Side-chain requirements for a minibinder against a DUF6634 family protein

The target is a DUF6634 family protein from Alphaproteobacteria, or possibly one domain of it: MARRYTTELVSLYNQALDAVEQRDKFDLGAAPVLTGYVSVKVPTGRIFMFGNATDHPLLGNTLISTSDLVWLDHDVKIARTVSRFYRIEAKADFPKGSLVAAGYLWGRVLGDEELQCMLRENADRFRKLMN

The starting design is a minibinder of 94 residues: MSEAERRLREVAARLREVLRERGEPDAVVERDGPDGVRVTYADGDSFRVELRPDGIYDFSKDHELSPLLDALAEAVRPPADQFPYRLPPPKRNV

The predicted pose of the binder on its target:
């Protein structure tokens, strides 16, 4: 049973961080759109987004939960998960700290400041785990 | 006993049940201070589950990804009436 970060997650997280650093090389206009999104922290410390996806390459047009959130920039309206970039729109107006449930998944809404703090801490952690 | 202590005992019992069901029958769950319990595996690895002031439990083994920890998190899920925002079951991204 895996009780630690998997080698695959460490690798995917670092690949996502590299993609963020080189984002000018990606066609971000072709990324799927996530509308009405919310970023949540689950009790185990993972950060996901829930939102309505449009043109998702695997899931189509539907409500989704993303893989682990790696980076998000509200000014350029782009997010990166361990899997892919998303164009983000119309953030859901849930009060920070509120509980959200989405089927079996649940967590608390992260406000923008706390979200950015946690994403920075995660980036540092996963870069160190690569070494 | 206090409400916090009652909640921690209930959490500990649920965690023990999940650990047994998920192949960790030798794991130990013990009180760890006034606001937490500690889960210790047979190999000595451990983590803490903490009752936060807002009533949400938060695991000290941050960002560990495993089906066991997902199951443990579900075991401490708050009652449905504590969720002001409920979304339909989402499709899970890969």
């Amino acid at each position: 049973m895996a009780r630690r970060y998997t080698t695959e997650l460490v690798s995917l997280y670092n690949q996502a961080l590299d993609a963020v650093e080189q984002r000018d090389k990606f066609d971000l206009g072709a990324a799927p759109v996530l509308t009405g999104y919310v970023s949540v922290k689950v009790p185990t410390g993972r950060i996901f987004m829930f939102g309505n996806a449009t043109d998702h390459p695997l899931l189509g047009n539907t409500l989704i939960s993303t893989s682990d959130l790696v980076w998000l920039d509200h000014d350029v309206k782009i997010a990166r998960t361990v899997s892919r970039f998303y164009r983000i729109e119309a953030k859901a107006d849930f009060p920070k700290g509120s509980l959200v449930a989405a089927g079996y998944l649940w967590g608390r809404v992260l406000g923008d400041e706390e979200l950015q703090c946690m994403l920075r801490e995660n980036a540092d952690r996963f870069r160190k785990l690569m070494n | 006993m206090s409400e916090a202590e009652r909640r921690l005992r209930e959490v500990a019992a649920r965690l023990r049940e999940v650990l047994r069901e998920r192949g960790e029958p030798d794991a130990v769950v013990e009180r760890d201070g006034p606001d937490g319990v500690r889960v210790t595996y047979a190999d000595g690895d451990s983590f803490r589950v903490e009752l936060r002031p807002d009533g949400i439990y938060d695991f000290s083994k941050d960002h560990e990804l495993s089906p066991l920890l997902d199951a443990l998190a579900e075991a401490v899920r708050p009652p449905a009436d504590q969720f002001p925002y409920r979304l339909p079951p989402p499709k899970r991204n890969v």

All structures and outcomes described here are computational predictions, and none has been measured experimentally.

The starting design occupies an extended site. At one end, binder D43 and the loop from H63 to L65 lie against the target's arginine-rich N-terminus and the region around target R46. In the middle, the binder's fourth strand, second helix and following loop cover target K41, P43, L99 and W106. The binder's tail then pairs with the backbone of target A101, L63 and S65 and ends beside target R84. Each variant is made from, and compared with, the best design so far, called the template.

1. F59E, in the binder's fourth strand, has a negative predicted effect. In the template, F59 forms a main-chain hydrogen bond with target P43 and rests against target T44. With glutamate, the binder cannot be placed reliably, so its new contacts are unknown. Replacing an aromatic ring with a charge may undermine the packing that holds this strand in position. F59 is retained.

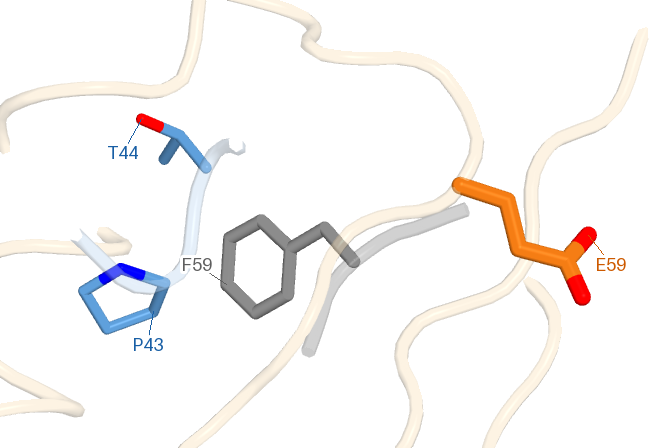
F59E near target P43 and T44, with the variant laid onto the template's pose, the old side chain in gray, the new one in orange and target residues in blue. The close-ups each come from a single predicted structure, whose polar contacts are dashed; the text goes by what most predictions agree on, which may be fewer bonds.

2. D43N, in a binder loop, is predicted to be essentially neutral. The aspartate forms a salt bridge with target R3, whereas the uncharged asparagine only grazes target A2. Elsewhere, the backbone of binder K61 gains a hydrogen bond to target Y5, and the tail loses bonds to target Y86 and S83. Either the changes offset one another or this salt bridge contributes little. The template is unchanged.

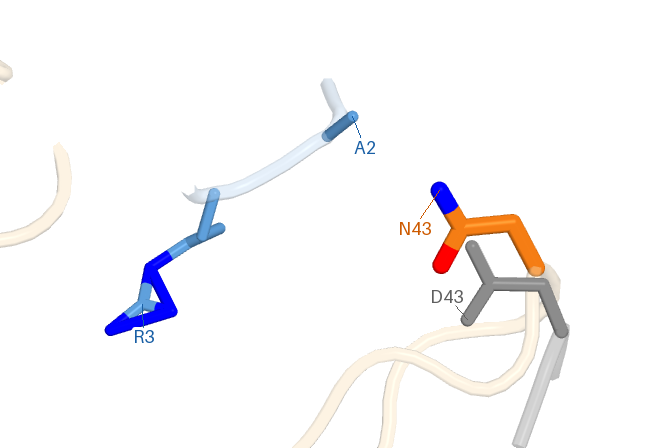
D43N, shown with target A2 and R3.

3. For N93D, near the binder's C-terminus, the predicted effect is positive. Aspartate preserves the asparagine's hydrogen bonds to target H56 and Y86, its main-chain pairing with target S65 and its contact with target T66. It gives up a bond to target S83 and gains a salt bridge with target R84. Adding a complementary charge with almost no change in shape probably explains the benefit, which comes even though binder H63 loses contact with target Y5 and G45. N93D is carried forward.

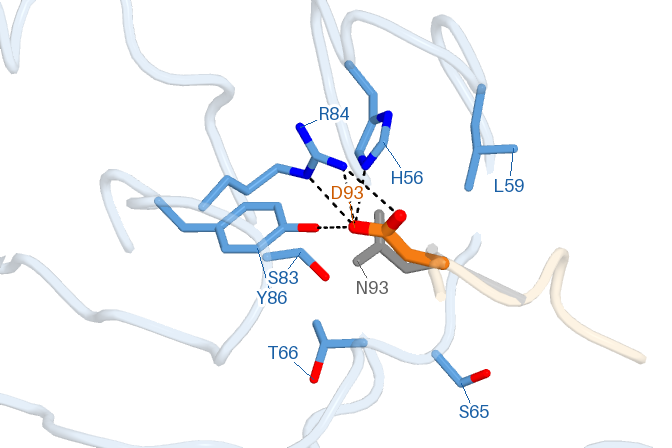
N93D among target H56, S65, T66, S83, R84 and Y86.

4. L69D, in the binder's second helix, has a strongly positive predicted effect. Leucine makes only marginal contact with target R3 and T44, while aspartate sits against target T44 and R46. Target R3 also gains a salt bridge with binder D45 and contacts with binder S66 and P67. An acidic residue plausibly suits these arginine-rich surroundings better than a poorly engaged hydrophobic one, although D69 itself shows no salt bridge. This variant becomes the template.

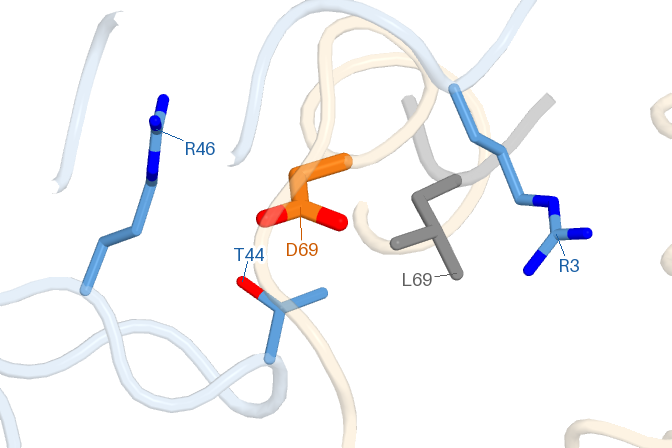
L69D with target R3, T44 and R46.

5. The predicted effect of A73V, one turn further along that helix, is positive. Alanine touches target P43 and hydrogen-bonds through its backbone to target W106. Valine instead packs against target V42, P43 and W106, suggesting that its branched side chain fills this nonpolar patch more completely. In addition, the backbone of binder H63 now bonds to target R125, and binder L65 reaches target R125 and F126. A73V joins the template.

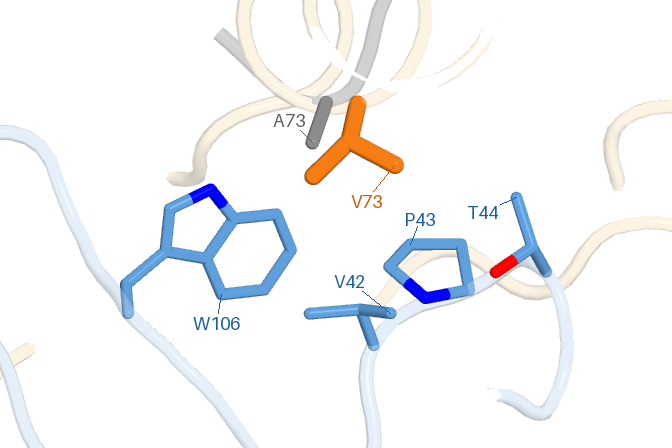
A73V beside target V42, P43, T44 and W106.

6. R77E, in the loop after the binder's second helix, has a strongly negative predicted effect. Arginine donates hydrogen bonds to the backbone of target G103 and Y104 and lies against target W106. The glutamate variant yields no trustworthy arrangement of the complex. A carboxylate cannot donate to backbone carbonyls, which is a likely cause, though one inferred from the template alone. R77 stays.

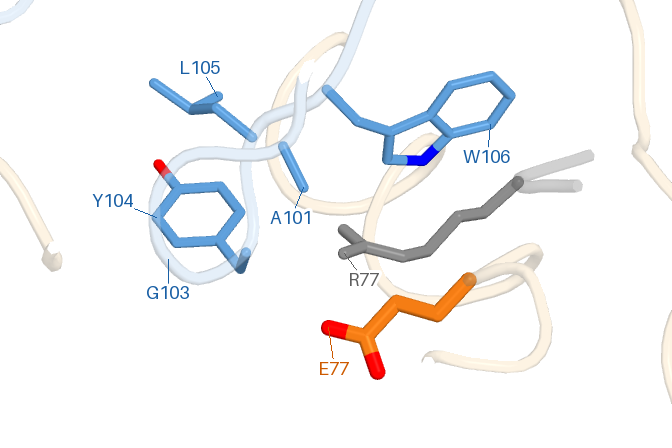
R77E with target A101, G103, Y104, L105 and W106.

7. For P78M, the next position in that loop, the predicted effect is strongly negative. Proline fits against target L99 and W106, but methionine, despite its length, only brushes W106. The main-chain bond between binder F59 and target P43 also disappears, and new contacts at binder E64 and R92 do not compensate. The proline ring may both supply compact packing and fix the course of the loop. The mutation is discarded.

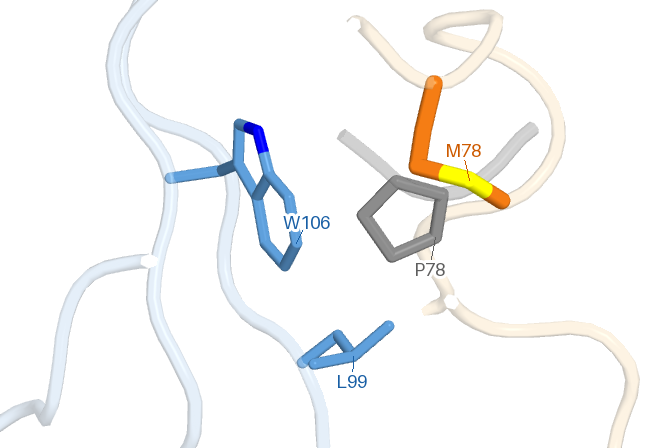
P78M next to target L99 and W106.

8. P67W, in the loop before the binder's second helix, has a large negative predicted effect. Proline contacts target R3 and Y5. Tryptophan leaves R3 and spreads across target Y5, L9, R46 and D68. Meanwhile, binder H63 loses its bond to target R125, and binder L65 loses target R46 and R125. The bulky ring appears to win its contacts by displacing the neighbouring part of the loop. The template stands.

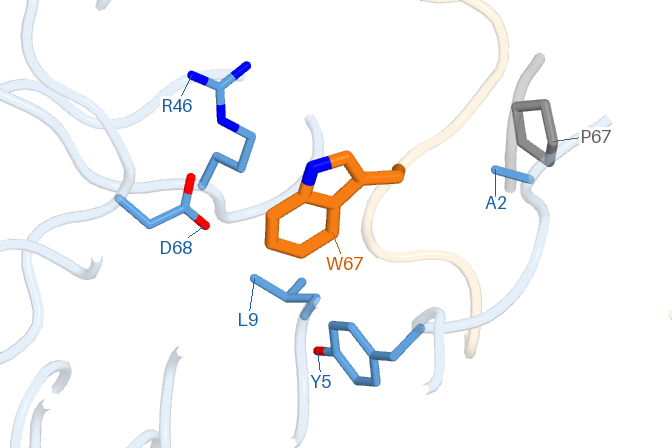
P67W with target A2, Y5, L9, R46 and D68, the old binder laid onto the new pose.

9. With P67Q, at the same position, the predicted effect is strongly negative. Glutamine keeps the contact with target Y5 and replaces proline's packing against target R3 with a main-chain hydrogen bond. However, binder H63 loses target T44 and R125, and binder L65 again parts from target R46. A much slimmer residue than tryptophan therefore seems able to unsettle the same loop. P67Q is not kept.

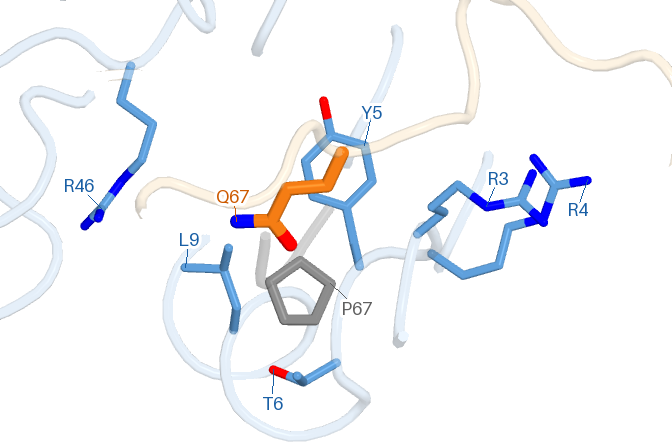
P67Q with target R3, R4, Y5 and R46, the old binder laid onto the new pose.

10. F83D, in the loop before the binder's fifth strand, has a negative predicted effect. Phenylalanine covers target L99, V100, A101 and W106, whereas aspartate makes no consistent contact with the target. Binder V73 also loses target V42, and binder P89 loses target G103. A short, charged side chain is presumably a poor substitute for a ring on this hydrophobic surface. F83 remains.

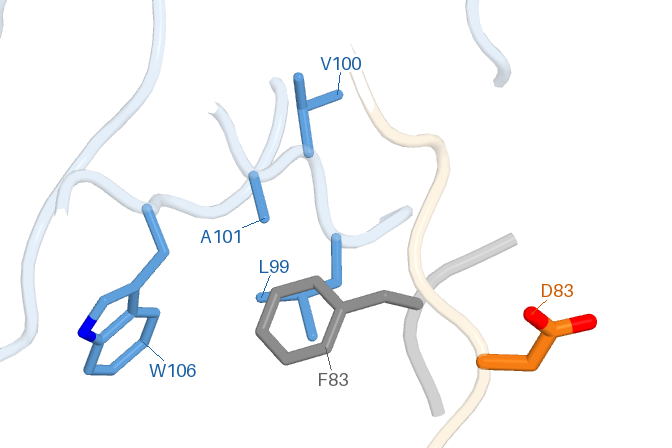
F83D and target L99, V100, A101 and W106.

11. The predicted effect of K91W, in the binder's tail, is negative. Both residues lie against target L59 and T62 and form main-chain bonds with target L63 and S65. The only addition is a contact between binder R92 and target L105, so the contacts do not account for the result. The template keeps K91.

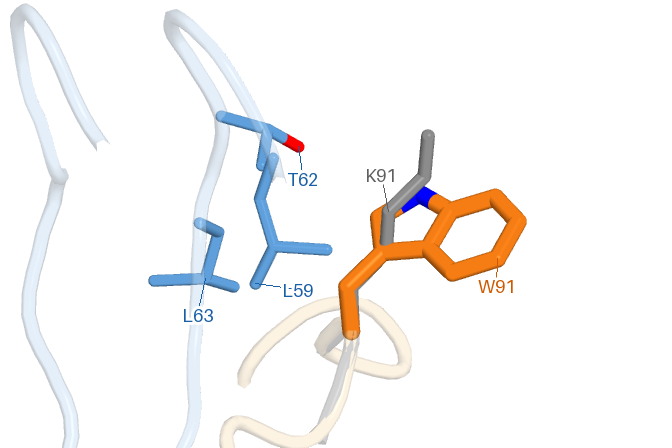
K91W alongside target L59, T62 and L63.

12. E74I, in the binder's second helix, gives a strongly negative predicted effect. Glutamate only skims target Y104 and W106, while isoleucine contacts target T44. Binder H63 loses target T44 and R125, binder L65 loses target R46, and binder R92 comes close to the like charge of that same arginine. These dispersed changes suggest that a residue with little direct contact can still influence how the whole binder is seated. E74 is retained.

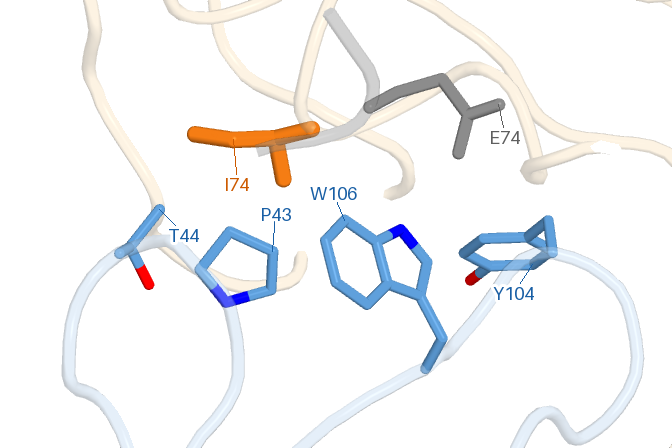
E74I with target P43, T44, Y104 and W106.

13. For P67D, in the loop before the binder's second helix, the predicted effect is positive. Where proline touches target R3 and Y5, aspartate lies against target R3 and R4 and bonds to the R4 backbone through both its main chain and its side chain. Binder E24 also gains contact with target M1 and bonds to the backbone of target A2 and R3. Given the tryptophan and glutamine results, removing proline is not sufficient. A short, acidic side chain seems to suit the basic N-terminus while leaving binder H63 and L65 in place. P67D enters the template.

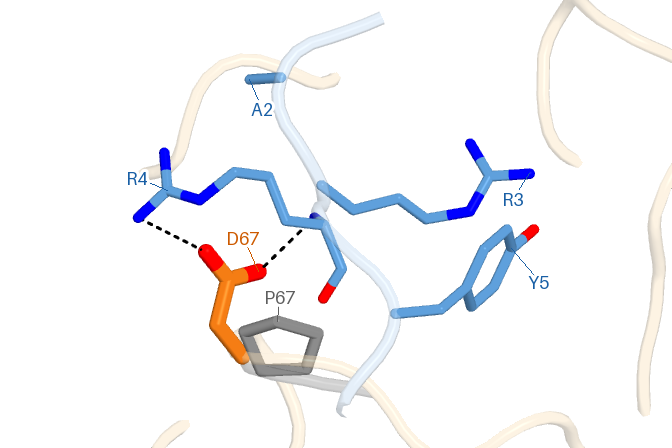
P67D beside target A2, R3, R4 and Y5.

14. Y57F, in the binder's fourth strand, has a negative predicted effect. Both rings make only glancing contact with target P43, so direct contacts offer no explanation. Further away, binder E24 loses target M1 and A2, and binder D45 loses a hydrogen bond to target Y5. The tyrosine hydroxyl may support the binder's own structure, although this is speculative. The template is unchanged.

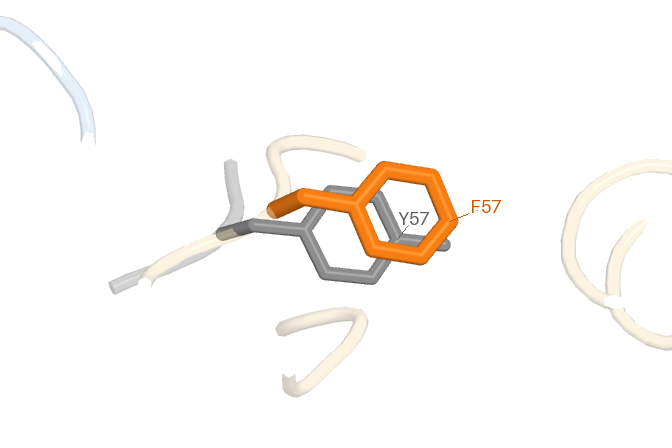
Y57F, with no target residue near enough to be drawn.

15. With E64F, between binder H63 and L65, the predicted effect is strongly negative. Glutamate rests against target Y5, and phenylalanine extends this contact to target G45 and R46. At the same time, binder E24 loses target M1 and its bond to the target R3 backbone, and binder D45 loses its bond to target Y5. The added packing apparently does not repay the loss of an acidic group and of polar contacts at this basic segment. E64 stays.

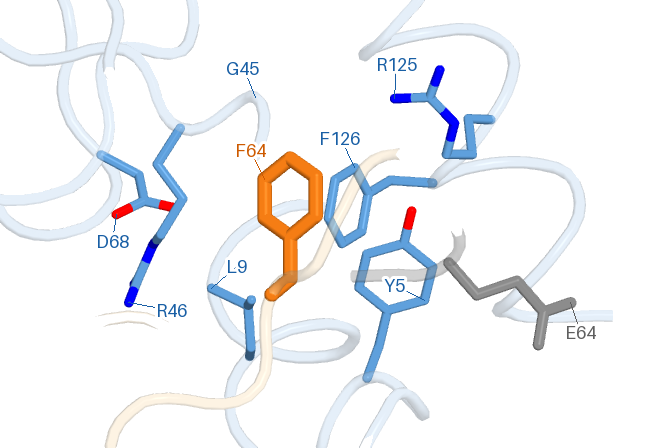
E64F with target Y5, G45, R46, R125 and F126, the old binder laid onto the new pose.

16. R77V, in the loop after the binder's second helix, has a large negative predicted effect. Valine preserves the contact with target W106 but cannot reproduce arginine's hydrogen bonds to target G103 and Y104. The target's N-terminus also gains contacts with binder S66 while losing bonds to binder E24 and D45. Together with R77E, this suggests that the position needs a long hydrogen-bond donor, since nonpolar contact alone falls short. R77 is retained.

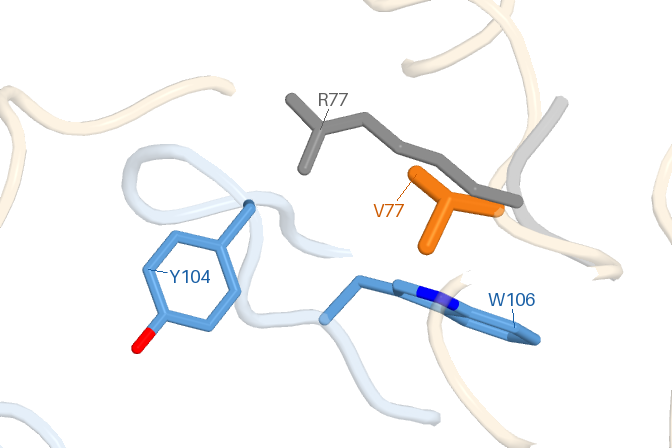
R77V near target Y104 and W106, the old binder laid onto the new pose.

The best design overall is variant 13, which carries L69D+A73V+N93D together with P67D: MSEAERRLREVAARLREVLRERGEPDAVVERDGPDGVRVTYADGDSFRVELRPDGIYDFSKDHELSDLDDALVEAVRPPADQFPYRLPPPKRDV

Its predicted binding is far better than that of the starting design, and its interface is modelled with confidence.

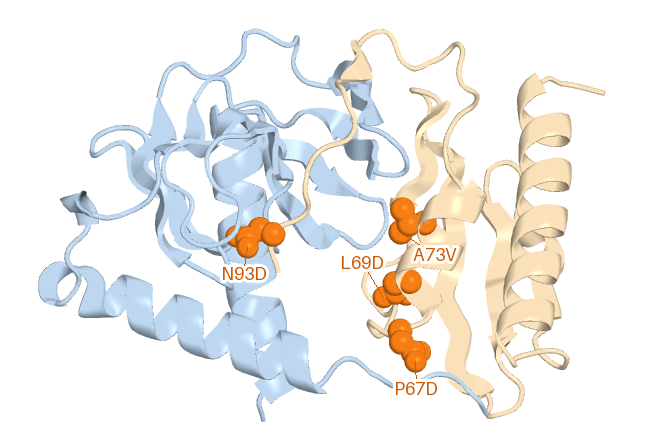
The final complex, with the target in pale blue, the binder in pale orange and the side chains of P67D+L69D+A73V+N93D as orange spheres.

The predictions favor a binder with acidic residues at both ends of the site and well-fitted nonpolar ones between them. Aspartate is preferred at binder position 67, beside target R3 and R4, at position 69, beside target R46, and at position 93, opposite target R84. In the middle, they favor valine at binder position 73, proline at 78 and phenylalanine at 83 around target W106, with binder F59 against target P43 and T44. Binder position 77 is best served by arginine, which reaches the backbone of target G103 and Y104. The tail adds main-chain pairing through binder Y85, L87, K91 and D93.

The predictions disfavor acidic residues at binder positions 59, 77 and 83, so negative charge appears useful only where the local surface complements it. They also disfavor large aromatic residues at binder positions 64, 67 and 91, glutamine at 67, and the more hydrophobic replacements tried for the peripheral binder residues Y57 and E74. New local contacts are best avoided when they come at the expense of the binder's H63 to L65 loop or its hydrogen bonds to the target's N-terminus.